User: The target is a bacterial adrenodoxin-like protein: MPSVTFVSQNGVEKTYEAHEGETLLTLAHRNKVDLEGACEGSLACSTCHLIIDPEWYDKVELHNELSDEENDMLDLAFGLTETSRLGCQIVVTKELDGLRVMLPSETRNVSFAEKEE

The starting antibody Fv, numbered sequentially along each chain, is: VH: QVQLVESGGGVVRPGRSLRLSCAASGFTISDYSMNWVRQAPGKGLEWVAYIYHLLGSAYYRDSVKGRFTISRDDSKNTLYLQMNSLRTEDTAVYYCARVYQTGEGRRYFSNALDVWGLGTTVTVSS VL: DIVMTQSPLSLSVTPGEPASISCRSSQSLLKKYRPDLLDWYLQKPGHSPQLLIYLVSNRFSGVPDRFSGSGSGTEYTLKISRVEAEDVGVYYCMQSTPVRSTFGQGTKLEIK

Here is the predicted structure of the unmutated complex.
């Protein structure tokens, strides 16, 4: 089973065993990691924003290509980095065993339903 | 007013240690990724180390890895470079530099160095 | 490591004339959905480096519009449309993909 380490802003690291084929968001929620997911992976928000450890970014991209839809939604996330992804879009496979990701310090829920008021 | 001021340079023999400091003012150092860049006498710029602001993860050029440690003290708003086992080829002016935050979306995220200190000189000689 | 190669290494320019400096990378710097992480710096004699151009072609705040950057992939160019005396110094390109930066060797610009 592939392992994934979540690093919080205060430096605390916690490692969890993932089921192959589940997303980082599902893994986080199943283990009560403090990761939002207001739109439950529908790409209507950016609250599952995760920062991929730079040493892992290329491997994550190789197995989970960044789509146009994710890229557009990421542009709305607070605290973006060069290696930011949405956790609902990253499927954990054996190739990602040992993956490290970081929780952002702040998220903002920007949904399309909130914009037209 | 944004400013970086390095200190702690000096003349030391090979094998000795020095700690460089980089005091930041006008901004909170923990909000920015930071670098050390050096320049040997008469030579070009050479990247030394990088600290990622979100977790303090550190990255180094190969020739200093295991000997140098980049760190920061958020309560003092100061970046450090601990340099151990110094060699003559480490002789240089050492600059600290701040990564520019454009304030734009991910498409325009930059690793450019927008604020540089004045430099502090390290001379390693026997 | 990605090697950045500048040419020329030295440049002597009559005031008012244009100048062009190239920078070549040993690997492609192309990125999906974002600009290449390629920047230009000037180090004036006796001073710290200063940022001129970021993300290939964006002028940093306060940089005169006679400076422009262009390129993609492995080939990048800094142009100065009309060189002035204050432009004297050493010009460096830098790539920073993603966190491991490397500089070119520098191009010394002199007035002649």
């Amino acid at each position: 089973m592939p392992s994934v380490t979540f690093v919080s802003q205060n430096g605390v690291e916690k490692t969890y065993e993932a089921h192959e084929g589940e997303t980082l968001l599902t893994l986080a929620h199943r283990n009560k990691v403090d990761l939002e997911g207001a739109c439950e992976g529908s790409l209507a928000c950016s609250t599952c924003h995760l920062i991929i450890d730079p040493e892992w970014y290329d491997k994550v991209e190789l197995h989970n290509e960044l789509s146009d839809e994710e890229n557009d939604m990421l542009d709305l996330a607070f605290g973006l980095t060069e290696t930011s992804r949405l956790g609902c879009q990253i499927v954990v496979t054996k190739e990602l065993d040992g993956l490290r990701v970081m929780l952002p310090s702040e998220t903002r829920n920007v949904s399309f339903a909130e914009k037209e008021e | 007013q944004v400013q970086l001021v390095e200190s702690g340079g000096g003349v030391v023999r090979p094998g000795r240690s020095l700690r460089l400091s980089c005091a930041a003012s006008g901004f909170t150092i923990s909000d920015y990724s930071m670098n050390w860049v050096r320049q040997a006498p008469g030579k070009g710029l050479e990247w030394v180390a990088y600290i990622y602001h979100l977790l303090g993860s550190a990255y180094y050029r190969d020739s200093v890895k295991g000997r140098f440690t980049i760190s920061r003290d958020d309560s003092k708003n100061t970046l450090y470079l601990q340099m151990n086992s110094l060699r003559t080829e480490d002789t240089a002016v050492y600059y600290c530099a701040r990564v520019y935050q454009t304030g734009e979306g991910r498409r325009y995220f930059s690793n450019a160095l927008d604020v540089w200190g004045l430099g502090t000189t390290v001379t390693v000689s026997s | 490591d990605i090697v950045m190669t500048q040419s020329p290494l030295s440049l002597s320019v009559t005031p008012g004339e244009p100048a062009s400096i190239s920078c070549r990378s040993s690997q492609s710097l192309l990125k999906k959905y974002r600009p290449d992480l390629l920047d230009w710096y000037l180090q004036k004699p006796g001073h710290s480096p200063q940022l001129l151009i970021y993300l290939v072609s964006n002028r940093f705040s306060g940089v005169p519009d006679r400076f422009s950057g262009s390129g993609s992939g492995t080939e990048y160019t800094l142009k100065i449309s009309r060189v002035e005396a204050e432009d004297v110094g050493v010009y460096y390109c830098m790539q920073s993909t993603p966190v491991r930066s490397t500089f070119g060797q520098g191009t010394k610009l002199e007035i002649k």

Advisor: Every structure and binding outcome here comes from prediction, with nothing measured.

User: What do heavy Asn111→Asp and light Tyr33→Ile do?

Advisor: Heavy Asn111 in CDR-H3 grazes target Glu82. Light Tyr33 in CDR-L1 lies along target Leu66, Ser67, Asp68 and Asn71, hydrogen-bonding to Asp68 and the Leu66 backbone. The predicted effect is neutral, so the starting design remains the template. Isoleucine keeps only Leu66, and aspartate has no steady partner. New CDR-H2 contacts may offset the loss.

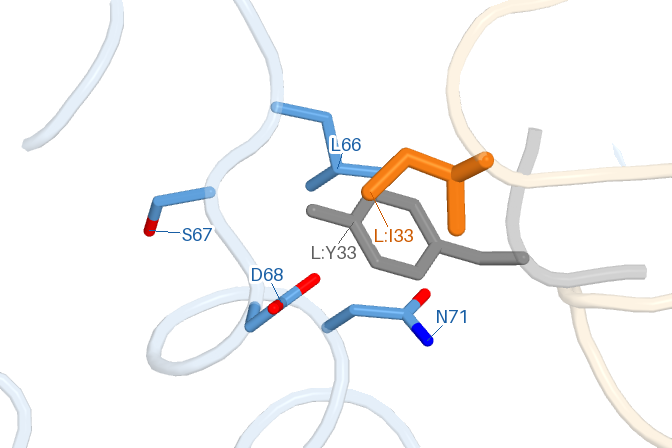
Light Tyr33→Ile, old side chain gray and new orange, with target Leu66, Ser67, Asp68 and Asn71 in blue. Throughout, dashed lines are the polar contacts of just the one model drawn; the text follows the consensus of the predictions, so the two can differ.

User: What about light Ser96→Ile and Pro98→Val?

Advisor: Of these CDR-L3 residues, only Pro98 touches the target, at Pro54. The candidate ties with the template in silico and is set aside. Valine adds target Thr83 and isoleucine adds nothing, while light Arg34 loses a hydrogen bond, perhaps cancelling the gain.

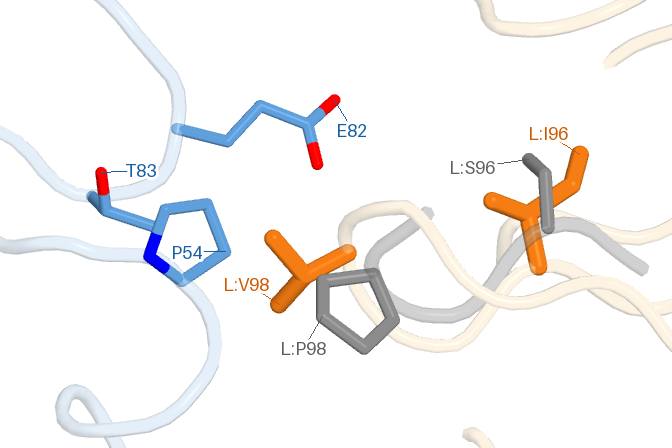
Light Pro98→Val and Ser96→Ile with target Pro54, Glu82 and Thr83.

User: And heavy Tyr59→Phe with Gly105→Ser?

Advisor: Heavy Tyr59 in CDR-H2 rests against target Pro54 and Glu55, and heavy Gly105 in CDR-H3 skims target Asp75. Predicted binding is about the same, and the template stays. Serine remains peripheral, and phenylalanine keeps both partners, suggesting the tyrosine hydroxyl is dispensable.

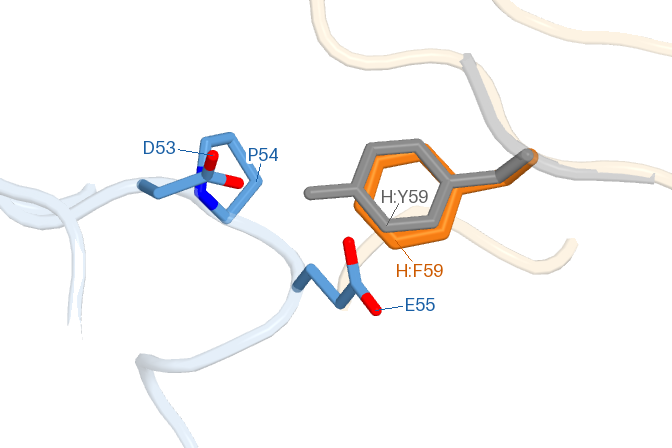
Heavy Tyr59→Phe with target Asp53, Pro54 and Glu55, the old binder overlaid on the new pose.

User: How do light Lys31→Val and Ser96→Asp fare?

Advisor: Neither original residue holds a steady target contact. The predicted effect is neutral, leaving the template unchanged. The pose shifts, but neither replacement engages the target, which probably explains the tie.

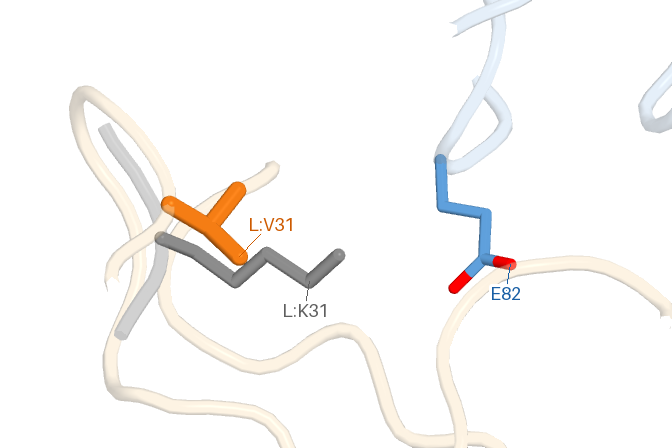
Light Lys31→Val with target Glu82.

User: What happens with heavy Leu55→Met and Tyr59→Met?

Advisor: In CDR-H2, Leu55 touches target Gln9 and Met102, while Tyr59 meets target Pro54 and Glu55. This candidate outperforms in silico and becomes the template. Heavy Met59 keeps the same partners, heavy Met55 settles against target Asp53, Val101 and Met102, and heavy Ser57 gains a hydrogen bond to Asp53. A flexible, unbranched chain may fit better at 55, though the two substitutions are not separated.

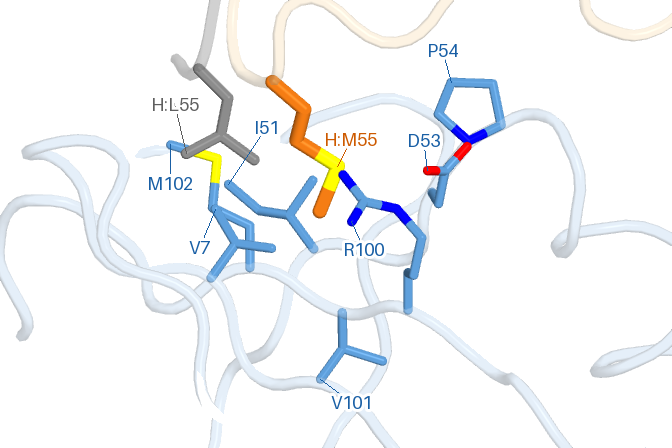
Heavy Leu55→Met with target residues including Asp53, Val101 and Met102.

User: What about heavy Tyr52→Ile and Arg107→Lys?

Advisor: Tyr52 in CDR-H2 contacts target Ile51 and Pro54. Arg107 in CDR-H3 hydrogen-bonds to target Asn71 and leans on Leu74 and Leu80. The candidate is expected to be a weaker binder and is dropped. Isoleucine meets target Thr81 instead, lysine disengages, and heavy Met55 loses contacts. Both the ring's breadth and arginine's reach may matter.

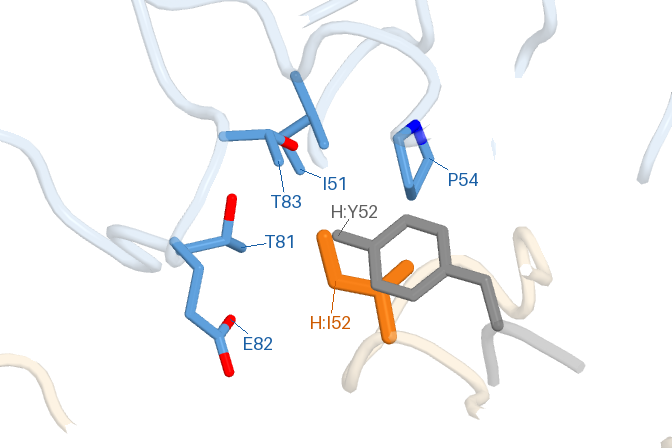
Heavy Tyr52→Ile with target residues including Ile51, Pro54 and Thr81.

User: And light Arg34→His, Leu37→Gln and Pro98→Leu?

Advisor: In this template, CDR-L1 Arg34 and Leu37 lack steady contacts, and light Pro98 only brushes target Pro54 and Asp58. The predicted effect is positive, and all three substitutions enter the template. Histidine hydrogen-bonds to target Tyr57 and sits against it and Glu82. Leucine covers target Tyr57 and Asp58, while glutamine grazes Glu82. Together they plausibly help by closing around Tyr57.

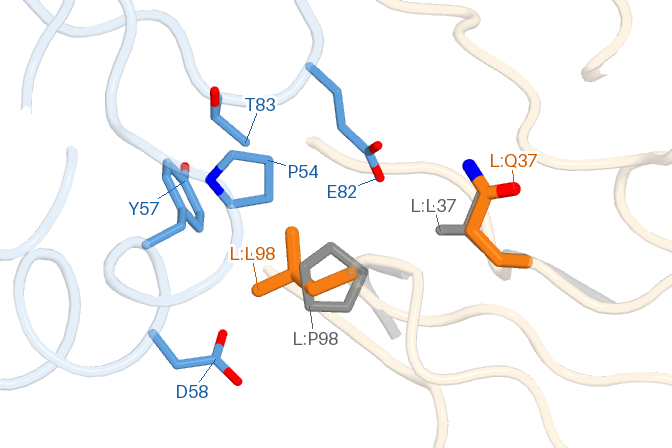
Light Pro98→Leu and Leu37→Gln with target residues including Tyr57, Asp58 and Glu82.

User: How about heavy Met55→Leu and Glu104→Ser with light His34→Arg?

Advisor: Heavy Met55 now touches target Asp53, Arg100, Val101 and Met102, Glu104 in CDR-H3 has no steady partner, and light His34 engages target Tyr57 and Glu82. The candidate underperforms in silico, so the template stands. Arginine keeps histidine's partners and adds a salt bridge, and serine stays free. Leucine merely skims target Ile51, making the loss of methionine's contacts the likelier cause.

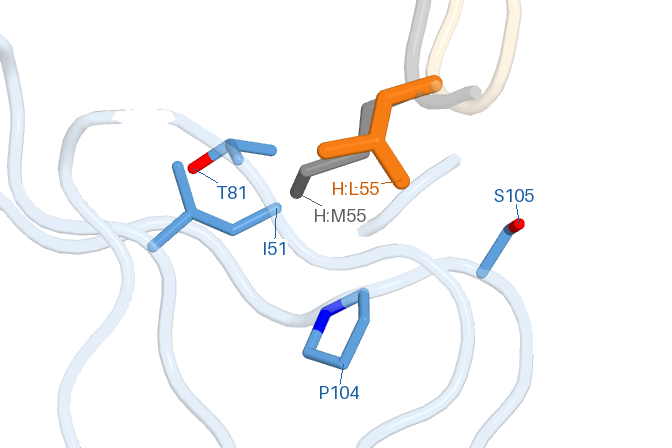
Heavy Met55→Leu with target residues including Ile51 and Thr81, the old binder overlaid on the new pose.

User: What do heavy Met55→Phe and Phe109→Tyr do?

Advisor: Heavy Met55 occupies that same patch, and Phe109 in CDR-H3 spans target Leu80, Thr81 and Glu82. The predicted effect is negative, and neither is kept. Phenylalanine at 55 meets target Gln9, Ile51 and Met102, while tyrosine retains only Glu82. A rigid ring may not follow methionine's path, and the added hydroxyl may unseat position 109.

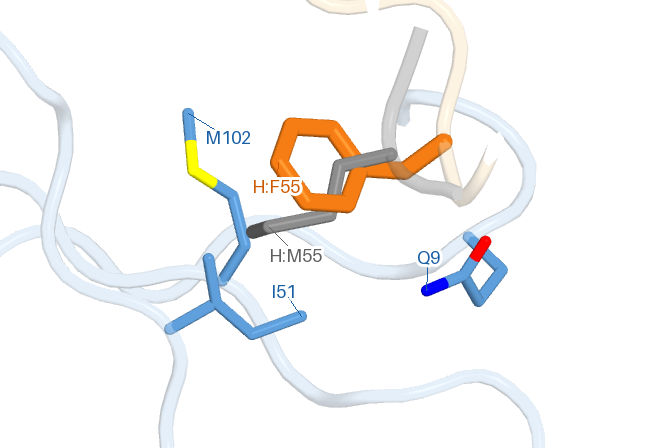
Heavy Met55→Phe with target Gln9, Ile51 and Met102, the old binder overlaid on the new pose.

User: And heavy Met55→Leu with light Lys32→Arg?

Advisor: The methionine contacts target Asp53 and Arg100 through Met102, while Lys32 in CDR-L1 just reaches target Glu65. A weaker binder is expected, and the template holds. Arginine forms salt bridges with target Glu65 and Asp68, but leucine keeps only Met102. The new charge pairs apparently cannot repay the lost fit.

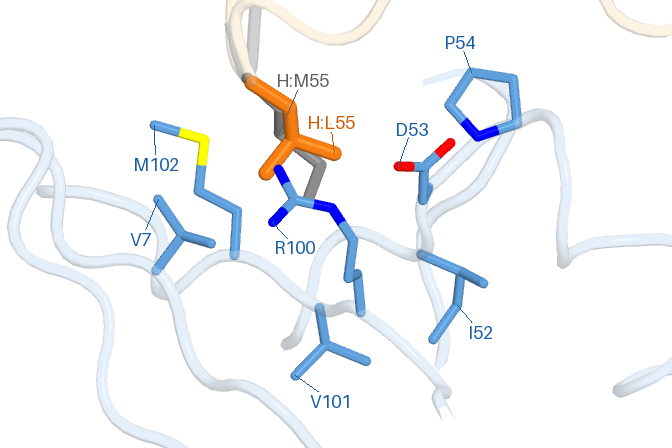
Heavy Met55→Leu with target residues including Asp53, Arg100, Val101 and Met102.

User: What about heavy Tyr52→Ser and Phe109→Met with light Tyr33→Arg?

Advisor: These rings touch, respectively, target Ile51 and Pro54, Leu80 through Glu82, and Leu66 through Asp68 plus Asn71. In silico the candidate underperforms and is discarded. Methionine preserves phenylalanine's partners, but serine disengages, and arginine pairs with target Asp68 while losing Asn71. Removing the broad tyrosine surfaces is the probable cost.

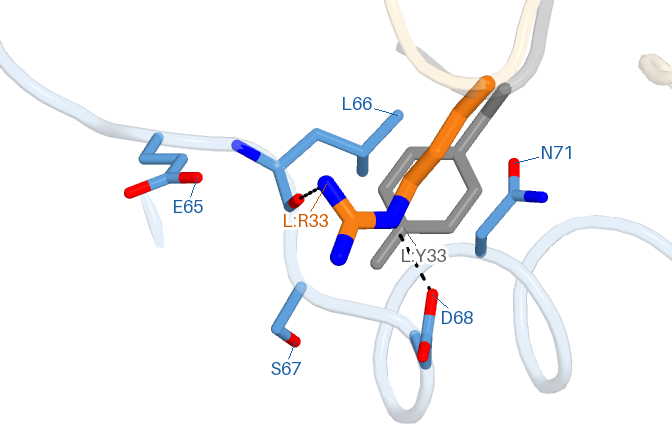
Light Tyr33→Arg with target Glu65 through Asp68 and Asn71.

User: How do heavy Ala58→Thr and light Leu98→Val fare?

Advisor: Ala58 in CDR-H2 has no steady contact, and light Leu98 lies against target Tyr57 and Asp58. The candidate is expected to be a stronger binder and becomes the template. Valine contacts target Pro54 and Thr83, threonine grazes target Glu55, and the heavy Met55 backbone gains a hydrogen bond to target Arg100. Valine has the same partners in the earlier tie, so the benefit may depend on threonine or the changed surroundings.

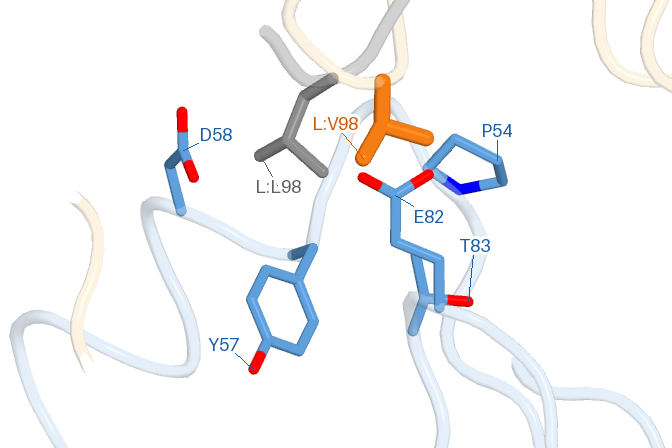
Light Leu98→Val with target residues including Pro54, Tyr57, Asp58 and Thr83.

User: What happens with heavy Met55→Phe and light Tyr33→Arg?

Advisor: The methionine holds target Asp53 and Arg100 through Met102, and the tyrosine lines the stretch around target Asp68. The predicted effect is strongly negative, so the template stays. Phenylalanine picks up target Ile51 and Pro54 but loses Arg100 and Val101, while arginine touches only target Asn71. Disturbing two separate anchors may explain the large drop.

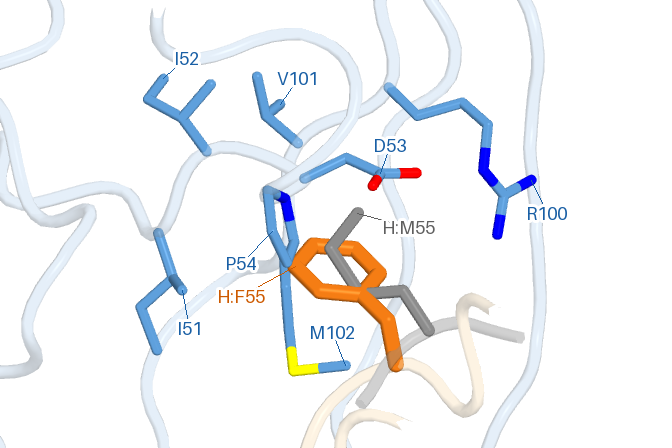
Heavy Met55→Phe with target Ile51 through Pro54 and Arg100 through Met102.

User: And heavy Thr58→Ile, Met59→Glu and Gly105→Asp?

Advisor: Heavy Met59 rests on target Glu55, which heavy Thr58 brushes, and heavy Gly105 skims target Leu80. This candidate underperforms in silico and is not kept. Isoleucine and aspartate find no steady partners, while the new glutamate sits close to Glu55, suggesting charge repulsion.

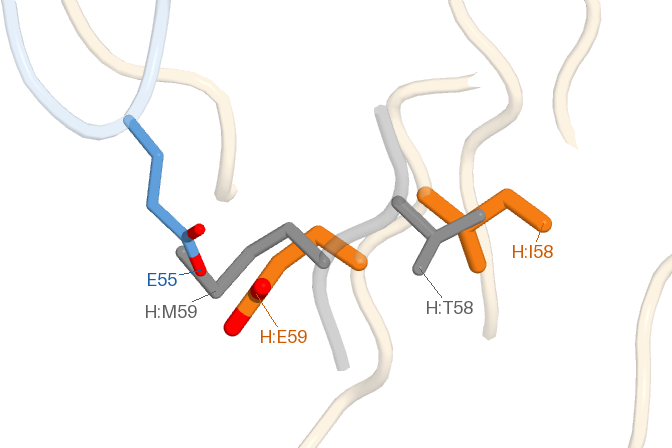
Heavy Met59→Glu and Thr58→Ile with target Glu55.

User: What about light Lys31→Arg and Tyr33→Arg?

Advisor: Light Lys31 now forms a salt bridge with target Asp58, and light Tyr33 hydrogen-bonds to both the side chain and backbone of target Asp68. The predicted effect is negative, leaving the template in place. Light Arg31 adds target Tyr57 and Glu82, while light Arg33 pairs with Asp68 but loses the backbone bond and target Ser67. CDR-L3 also releases target Pro54. Shape seems to count for more than added charge pairs.

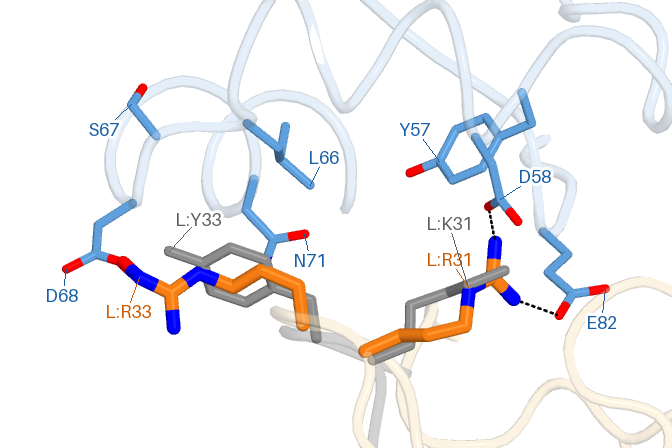
Light Tyr33→Arg and Lys31→Arg with target residues including Tyr57, Asp58, Asp68 and Glu82.

User: How about heavy Met55→Leu with light His34→Arg?

Advisor: The methionine sits against target Asp53 and Arg100 through Met102, and the histidine against target Tyr57 and Glu82. The candidate is expected to be a much weaker binder and is dropped. Leucine touches target Val7, Asp53 and Met102, losing Arg100 and Val101. Arginine forms a salt bridge with Glu82 but leaves Tyr57, and heavy Arg106 loses hydrogen bonds, so the disturbance appears to spread.

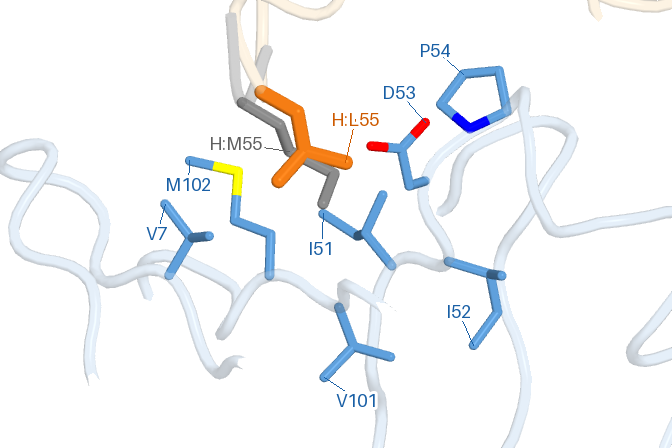
Heavy Met55→Leu with target residues including Val7, Asp53, Val101 and Met102.

User: What do heavy Arg106→Tyr and light Val99→His do?

Advisor: Arg106 in CDR-H3 hydrogen-bonds to target Tyr57, Asn71 and the Ser84 backbone, while Val99 in CDR-L3 touches target Pro54. The candidate underperforms in silico, and the template remains. Histidine keeps Pro54 and hydrogen-bonds to target Glu82, but tyrosine only leans on target Leu80. It probably cannot replace the network that arginine's multiple donors support.

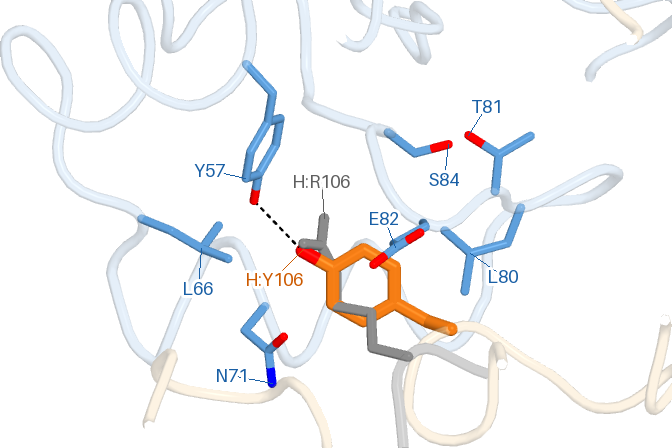
Heavy Arg106→Tyr with target residues including Tyr57, Asn71, Leu80 and Ser84.

User: Which design is best overall?

Advisor: The current template, which far outperforms the start in silico and has a confidently predicted interface. It carries heavy Leu55→Met, Ala58→Thr and Tyr59→Met, with light Arg34→His, Leu37→Gln and Pro98→Val.

Its sequence is: VH: QVQLVESGGGVVRPGRSLRLSCAASGFTISDYSMNWVRQAPGKGLEWVAYIYHLMGSTMYRDSVKGRFTISRDDSKNTLYLQMNSLRTEDTAVYYCARVYQTGEGRRYFSNALDVWGLGTTVTVSS VL: DIVMTQSPLSLSVTPGEPASISCRSSQSLLKKYHPDQLDWYLQKPGHSPQLLIYLVSNRFSGVPDRFSGSGSGTEYTLKISRVEAEDVGVYYCMQSTVVRSTFGQGTKLEIK

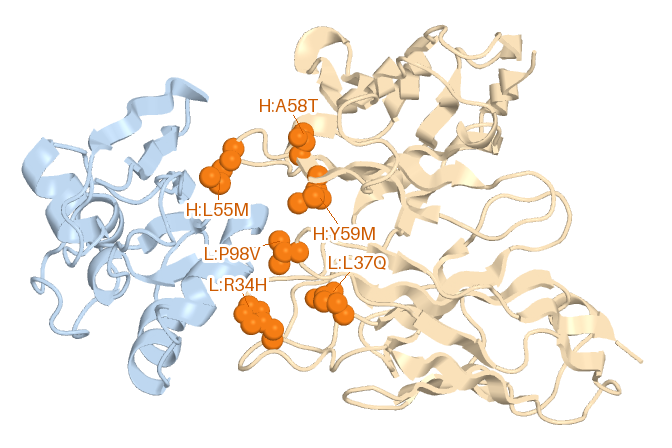
The final complex, target pale blue and binder pale orange, with side chains that differ from the start as orange spheres.

User: What does this target want from a binder?

Advisor: The substitutions all come in groups, so individual preferences are inferred. Most consistently, the predictions favor flexible methionine at heavy 55, against target Asp53 and Arg100 through Met102. They also favor aromatic rings: heavy Tyr52 on target Pro54, heavy Phe109 across target Leu80 through Glu82, and light Tyr33 along target Leu66 through Asp68.

Heavy Arg106 and light His34 supply hydrogen bonds around target Tyr57, supported by light Lys31 pairing with target Asp58. Compact valines at light 98 and 99 suit target Pro54, and an uncharged residue suits heavy 59.

The predictions disfavor leucine or phenylalanine at heavy 55, smaller residues at heavy 52, glutamate at heavy 59 and arginine at light 33. Although this surface offers several acidic residues, extra salt bridges are not predicted to make up for lost close packing and hydrogen bonds.